The binder covers a stretch of short strands and loops at the N-terminal end of its target, a CatB-related O-acetyltransferase from Acetobacteraceae. This surface offers exposed backbone for strand pairing, alongside a patch of nonpolar side chains. The binder is an 86-residue minibinder. All structures and binding effects described here are computed predictions, not measurements.

Target sequence: MSRFSIGKYCSIAGGVIISLGNHRTDTFTTYPFKSLKSEWKNIPDNINDHSTKGDVCIGNDVWIGSGAFIGSGVSIGDGAVIGAKAVVVKDVPAYGIAVGNPARVARSRFDQNTIERLLNIRWWELPHDSVESIIPALMSKNSSIILDEFERIRSEIDLLHSNVDAK

Starting binder: SSVPRAPDLRYDPAELTVEFTPADADGNPADAFHTVGTAIEVEVDLDDDGKAVVSVEGENLTVVSEEITNNDDGTATIRVRIRVDR

Computed backbone of the complex, before any changes:
Amino acid sequence: MSRFSIGKYCSIAGGVIISLGNHRTDTFTTYPFKSLKSEWKNIPDNINDHSTKGDVCIGNDVWIGSGAFIGSGVSIGDGAVIGAKAVVVKDVPAYGIAVGNPARVARSRFDQNTIERLLNIRWWELPHDSVESIIPALMSKNSSIILDEFERIRSEIDLLHSNVDAK
Amino acid sequence: SSVPRAPDLRYDPAELTVEFTPADADGNPADAFHTVGTAIEVEVDLDDDGKAVVSVEGENLTVVSEEITNNDDGTATIRVRIRVDR
């Protein structure tokens, strides 16, 4: 069983491909004798002709463009953007914009301080009604006033959660 | 059927590739699907007959169809058509 996950508030376009593994290149052949074992004899039981770098993890608030390819074991950070037809074989940091084949991080959506604040706020974890109440702010351009508001709302929700747990 | 007509693949799930095909409520092609308000988990496994099985768990999404194409390199591509429910 192989797994991959996609977080909340993501937009995934058509033709996006998630690879779960590849042919091995560290053995003397790349030919997949075991996968074609109905045509071959003498296939060892304990040797695979494919390998994986692990599960794919796609964070929250991620946009993946049409026809992008995500390699095995790749983590795509919260808020990242993957360009159309990008070939992503390395991790993409939070709020990074990755494009091309092979994909490279072309820029970040925000400066590092803003990214760190957003990752601490994690607005996608708020209850549905709380997210709904801040949609106008979520749709606004970056500003310290709005970030302060997000942080205040997060603290209020955390406080309410703590009081419920204490009872 | 006297001979299995399912793919004769006996492979590790690491040999699978999943391709997404978004669909709207009527089943027509859509530009994207969205994980509004919930995360999804996609599991790829083998059933007792060795056939690849894909499950998508998440709210407001329905797997409409799954199509498996055997590739020349011994891998398989699973095309998953996903409808966005309201």

At the start, binder strand 1 pairs with the target between G15 and L20, strand 2 with target I12, and strand 3 with target S2, F4 and I6. Below, target residues are labelled as such, and all others are the binder's. Each mutant is made from the running best, initially the starting design.

The first mutant carries E41D and D73I. E41, in strand 3, forms a salt bridge with target R3, and loop residue D73 makes a backbone hydrogen bond to target H23. Adding these mutations should make binding little different, so the starting design stays. Both interactions disappear, suggesting that they are dispensable or offset by new packing elsewhere.

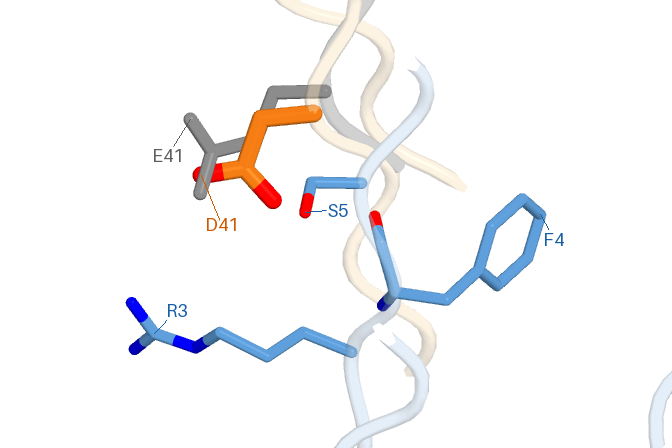
E41D beside target R3, F4 and S5, with the old side chain gray, the new one orange and target residues blue. Each close-up shows one of several predicted models, with close polar atoms joined by dashes; a bond that most other predictions lack is treated as absent in the text.

The next combines F20L, V36G and A39V. F20, in strand 1, lies against target F4, I6, V16 and I18; in a loop, V36 grazes target Y9 and A39 rests on target G7. Compared with the running best, this binder shows a large gain in predicted affinity and replaces it. L20 keeps the backbone pairing but packs only against target F4, G36 gains a backbone hydrogen bond with target Y9, and V39 meets target K8. A smaller side chain and a flexible glycine may let the backbones settle together, though no mutation can be credited alone.

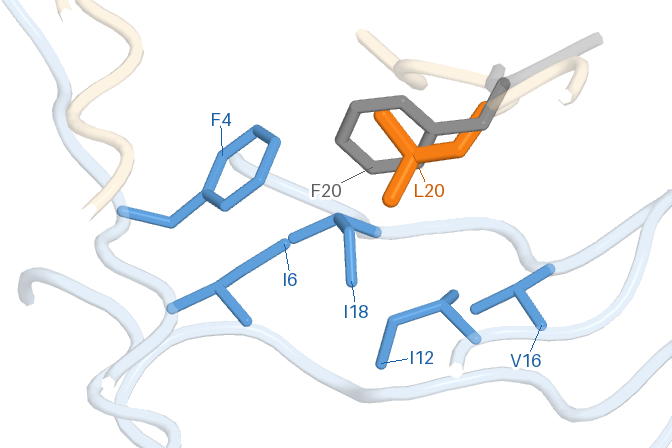
F20L among target F4, I6, I12, V16 and I18.

D31Y changes a loop residue bonded to the backbone of target G14, and V42R a strand 3 residue that pairs with and leans on target F4. If both are made, binding is likely to be far poorer, and they are dropped. The binder cannot be placed reliably, so its contacts are unknown. Forcing a charged arginine into the nonpolar patch is a plausible cause.

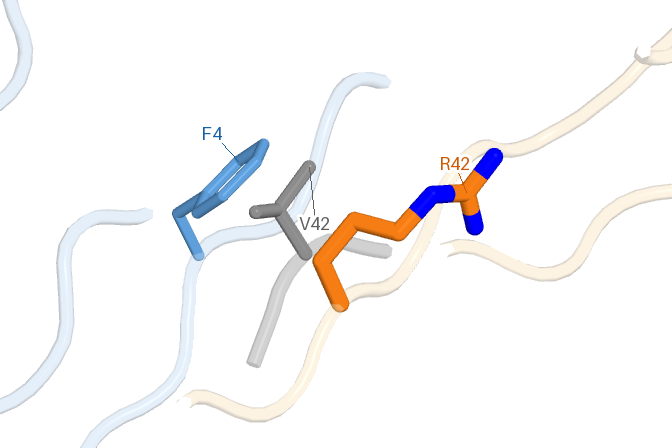
V42R beside target F4.

V18Y alters a strand 1 contact with target F4, while T35I replaces a loop threonine that hydrogen-bonds to the backbone of target G7, Y9 and C10. The pair likely makes a much looser binder and is set aside. Y18 adds packing against target L20, and I35 against target I6 and C10. Isoleucine has no hydroxyl, however, and the extra packing may not repay the lost side-chain hydrogen bonds; tyrosine's bulk could also contribute.

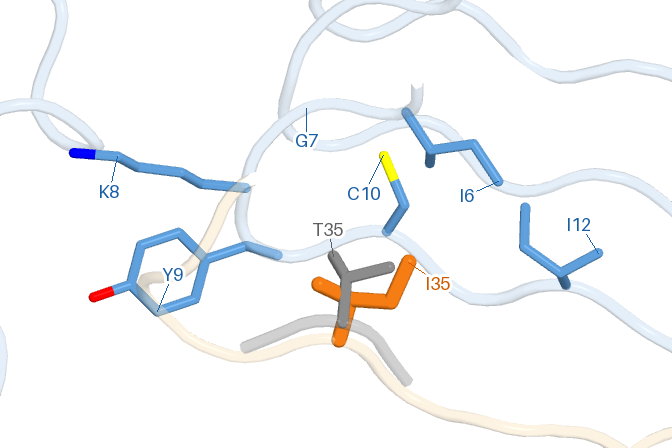
T35I with target I6 through C10 and I12.

Y11W, D12N and V18A come together. In their loop, Y11 has no lasting contact and D12 rests on target H50, while V18 touches target F4. The predicted consequence is weakened binding, and none is kept. W11 brushes target S35, N12 hydrogen-bonds to it, and A18 still reaches target F4. Alanine may fill the nonpolar patch less well, but the contacts give no clear cause.

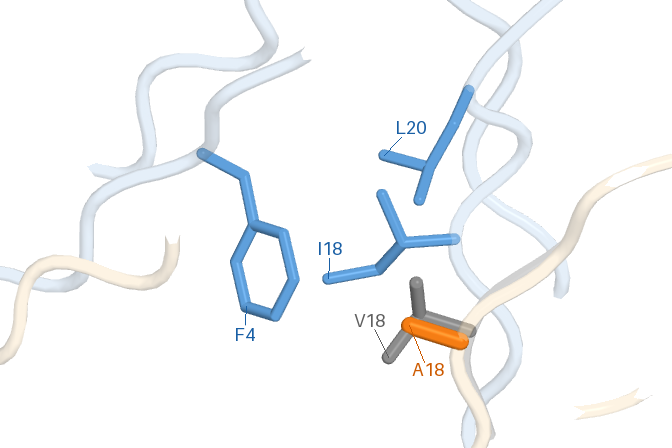
V18A near target F4, I18 and L20.

F33L changes a strand 2 ring lying on target I6 and I12, and I40L a strand 3 residue paired with target I6. The expected effect on binding is neutral, leaving the running best unchanged. L33 keeps its backbone bond but loses the packing, while L40 gains packing against target I6, so one may compensate for the other.

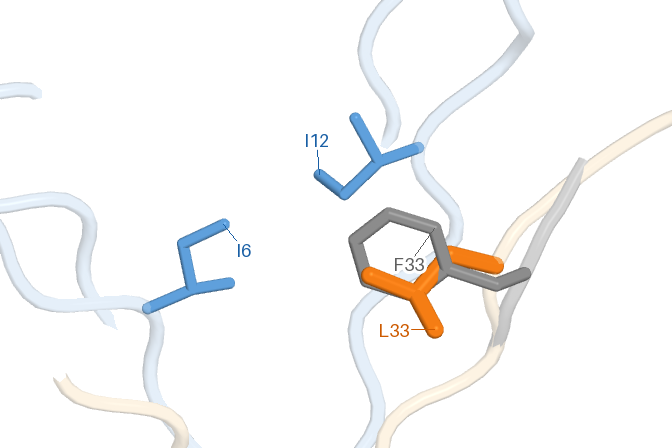
F33L beside target I6 and I12.

Next are L20Y, N28Q and G36V. L20 contacts target F4, loop residue N28 has no regular partner, and G36 bonds to the backbone of target Y9. Adding the three should make binding much weaker, and they are discarded. No dependable model of the complex emerges. Bulk returns to positions 20 and 36, which fits the idea that both have limited room.

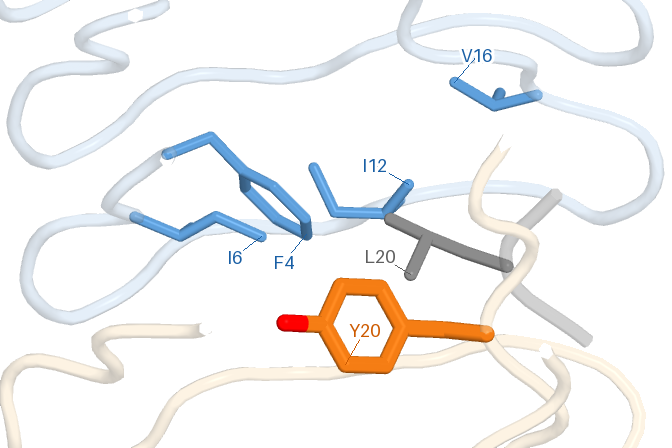
L20Y among target F4, I6, I12 and V16.

E15S and L16I sit at the entrance to strand 1, where E15 skims target H23 and H50 and L16 pairs with the backbone of target L20. Against the running best, this mutant shows a gain in predicted affinity and is carried forward. S15 nestles against target H50, and I16 adds packing against target L20. The shorter serine may fit more easily, and β-branched isoleucine generally suits a strand.

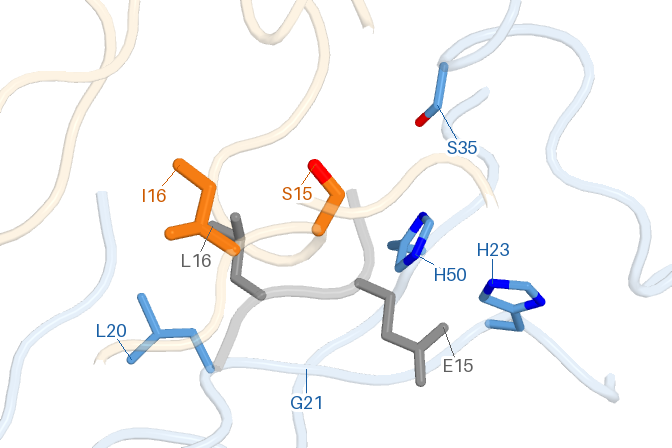
L16I and E15S with target L20, G21, H23, S35 and H50.

A14G is paired with F33Y. Loop residue A14 now bonds to the backbone of target G21 and touches target H50, while F33 lies on target I12. With these mutations, binding is likely to be far poorer, so neither stays. G14 retains only glancing contact, whereas Y33 keeps the old contacts. Glycine may loosen the loop, or the tyrosine hydroxyl may sit badly in nonpolar surroundings.

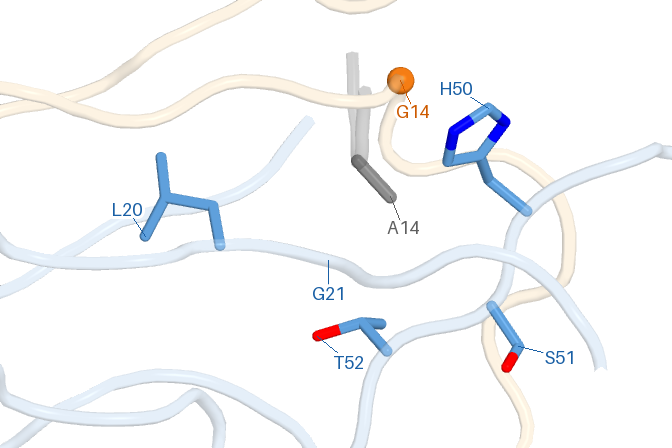
A14G near target L20, G21, H50, S51 and T52.

F33H and I40L revisit the ring on target I12 and the residue paired with target I6. Together they likely make a far looser binder and are not retained. H33 keeps only its backbone bond, and L40 again packs against target I6. Since I40L is tolerated alongside F33L, histidine is the likelier cause, perhaps through its polarity, because leucine also gives up the packing.

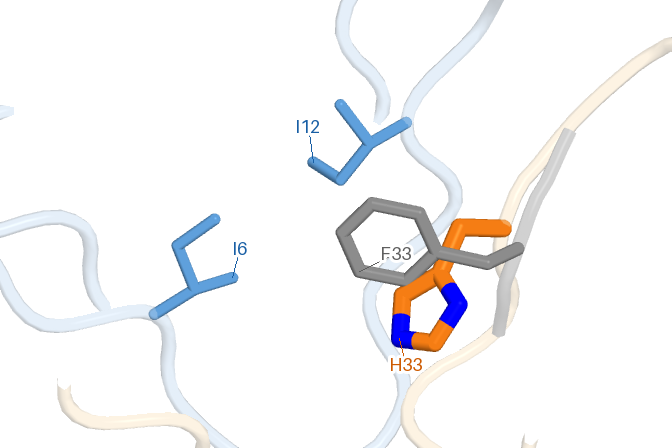
F33H beside target I6 and I12.

Y11F, S15D and E43D affect, respectively, a faint contact with target K34, packing against target H50 and a strand 3 contact with target M1. The modelled consequence is preserved binding, and the running best stands. D15 still meets target H50, while F11 and D43 only brush the target. The longer side chain at position 43 appears dispensable here.

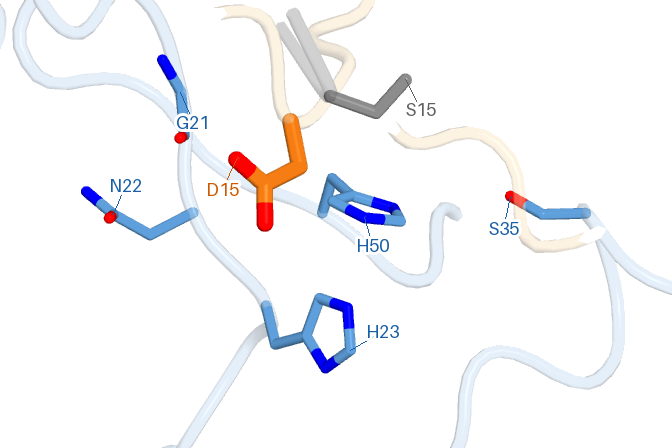
S15D with target G21, N22, H23, S35 and H50.

T17L and E41T change strand residues with slight contacts, T17 to target I17, I18 and S19, and E41 now to target F4 and S5. The predicted effect is neutral for binding, and neither is adopted. L17 packs against target I17 and S19, while T41 stays marginal. Extra nonpolar contact here seems to buy little.

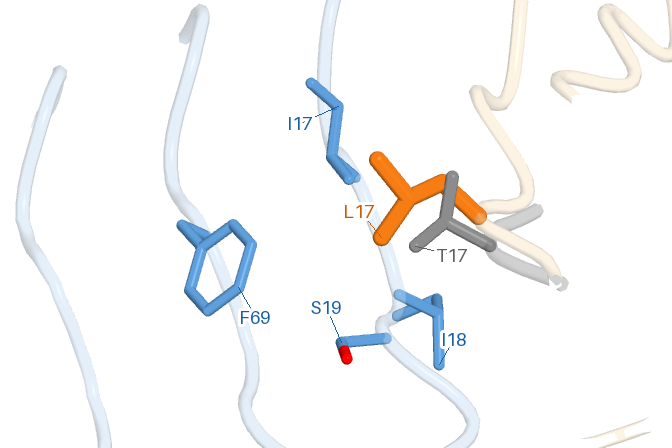
T17L near target I17, I18, S19 and F69.

Another mutant joins Y11W, S15Q and I40H. Y11 grazes target K34, S15 rests on target H50, and I40 pairs with target I6. Adding these should make binding weaker, so they are left behind. W11 has no stable contact, Q15 adds a hydrogen bond to target S35, and H40 keeps the pairing. The contacts do not explain the loss, though a polar histidine beside target I6 is a possible cause.

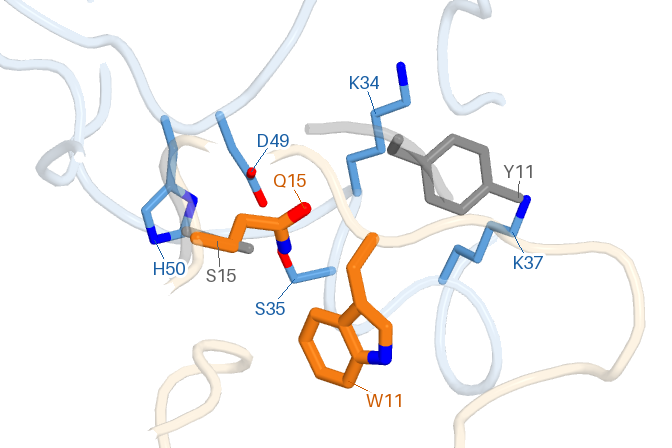
S15Q and Y11W with target K34, S35, K37, D49 and H50.

D12S, G36D and V44W follow. D12 now touches target N48, G36 bonds to target Y9, and V44, in strand 3, pairs with target S2 and contacts target L20. Relative to the running best, the mutant shows a large loss of computed affinity and is dropped. S12 makes a backbone hydrogen bond to target S35, D36 loses its bond to target Y9, and W44 adds packing against target S2. Losing glycine's flexibility or crowding in a tryptophan could each be responsible.

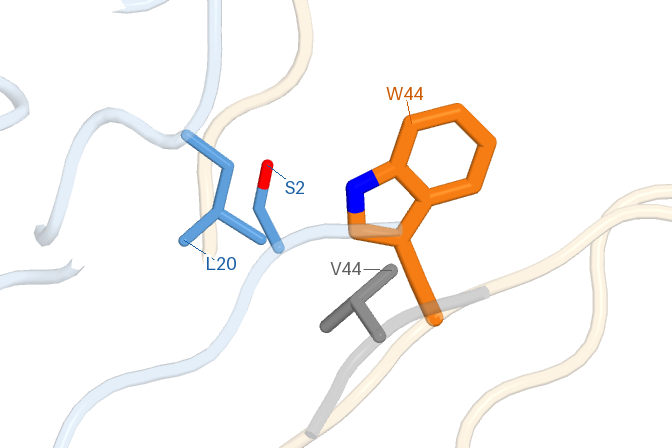
V44W beside target S2 and L20.

D12F replaces the aspartate lying against target N48, and T21E a strand 1 residue with no persistent contact. If both are made, binding is likely to be better, and this becomes the running best. F12 packs against target M1, S2 and T52, while E21 stays unengaged and positions 14 to 16 lose some contacts. The ring's new packing is the more obvious explanation, although the two mutations are not tested separately.

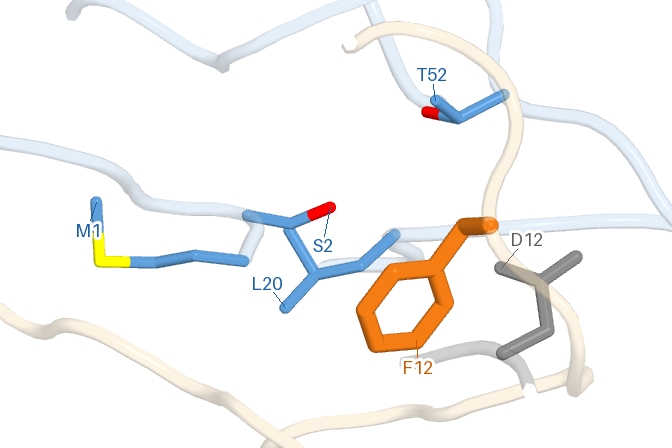
D12F with target M1, S2, L20 and T52, the old binder overlaid on the new pose.

D8E, in helix 1, and E66A, in strand 5, change residues with no sustained target contact. They likely make a looser binder and are not kept. Neither new side chain engages the target, so the contacts leave this result unexplained.

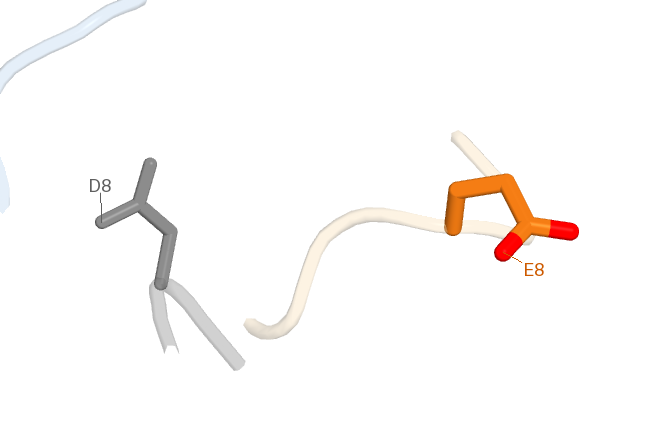
D8E with the old binder overlaid on the new pose and no target residue close enough to draw.

F33L is then combined with E66A; F33 lies on target I6 and I12, and E66 remains out of contact. The expected consequence is preserved binding, with no change of running best. L33 again loses packing but holds its backbone bond, so a ring appears optional here. The result also points tentatively to D8E as the liability in the preceding mutant.

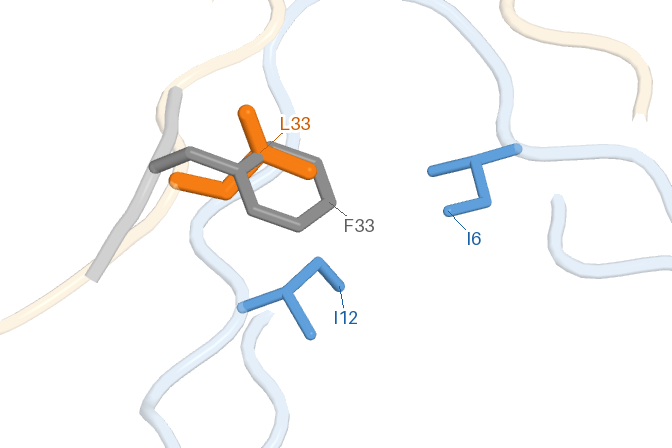
F33L next to target I6 and I12.

P22L and D31S act on the same target turn: P22, in strand 1, rests on target A13 and G14, and D31 bonds to the backbone of target G14. The predicted effect is strongly unfavorable for binding, and both are discarded. L22 loses contact, S31 only skims the turn, and binder L20 loses its backbone bonds to target G15 and V16. Proline's rigidity may help hold this end of the strand in place, though D31S could share the blame.

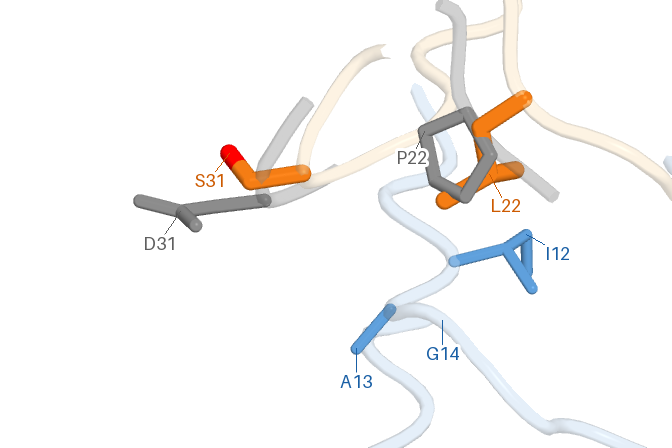
P22L and D31S near target I12, A13 and G14.

The overall best design carries D12F, E15S, L16I, F20L, T21E, V36G and A39V. It is predicted to bind far better than the start, with a confidently modelled interface.

Final binder: SSVPRAPDLRYFPASITVELEPADADGNPADAFHTGGTVIEVEVDLDDDGKAVVSVEGENLTVVSEEITNNDDGTATIRVRIRVDR

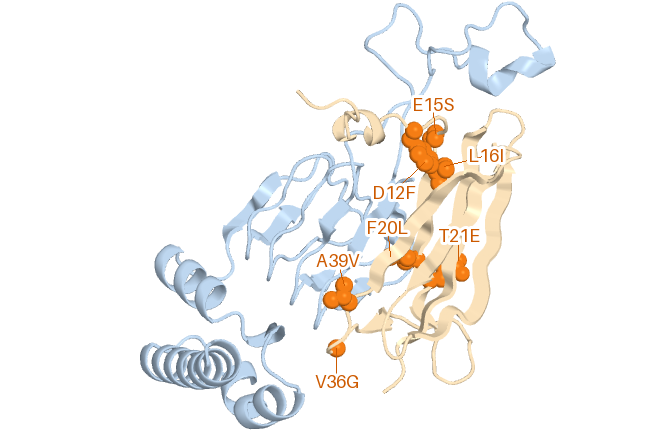
The whole final complex, with the target pale blue, the binder pale orange and side chains that differ from the start as orange spheres.

The predictions favor a binder that satisfies this target's exposed backbone, through binder positions 16, 18 and 20 in strand 1, 33 in strand 2, and 40, 42 and 44 in strand 3. These positions suit nonpolar side chains, mostly of moderate size: isoleucine at 16, leucine at 20, valine at 18, 42 and 44, phenylalanine or leucine at 33, and isoleucine or leucine at 40. Around them, the favored design has F12 against the target's N-terminus, small residues at 14 and 15, P22 and D31 at the turn around target G14, and T35, G36 and V39 along target G7 to C10. Positions 17, 41 and 43 appear more forgiving.

The predictions argue against histidine at 33 or 40, arginine at 42, large aromatics at 18, 20 or 44, and the loss of P22, the T35 hydroxyl or G36. Each of these warnings comes from mutations made in combination, so it remains an inference about the individual position.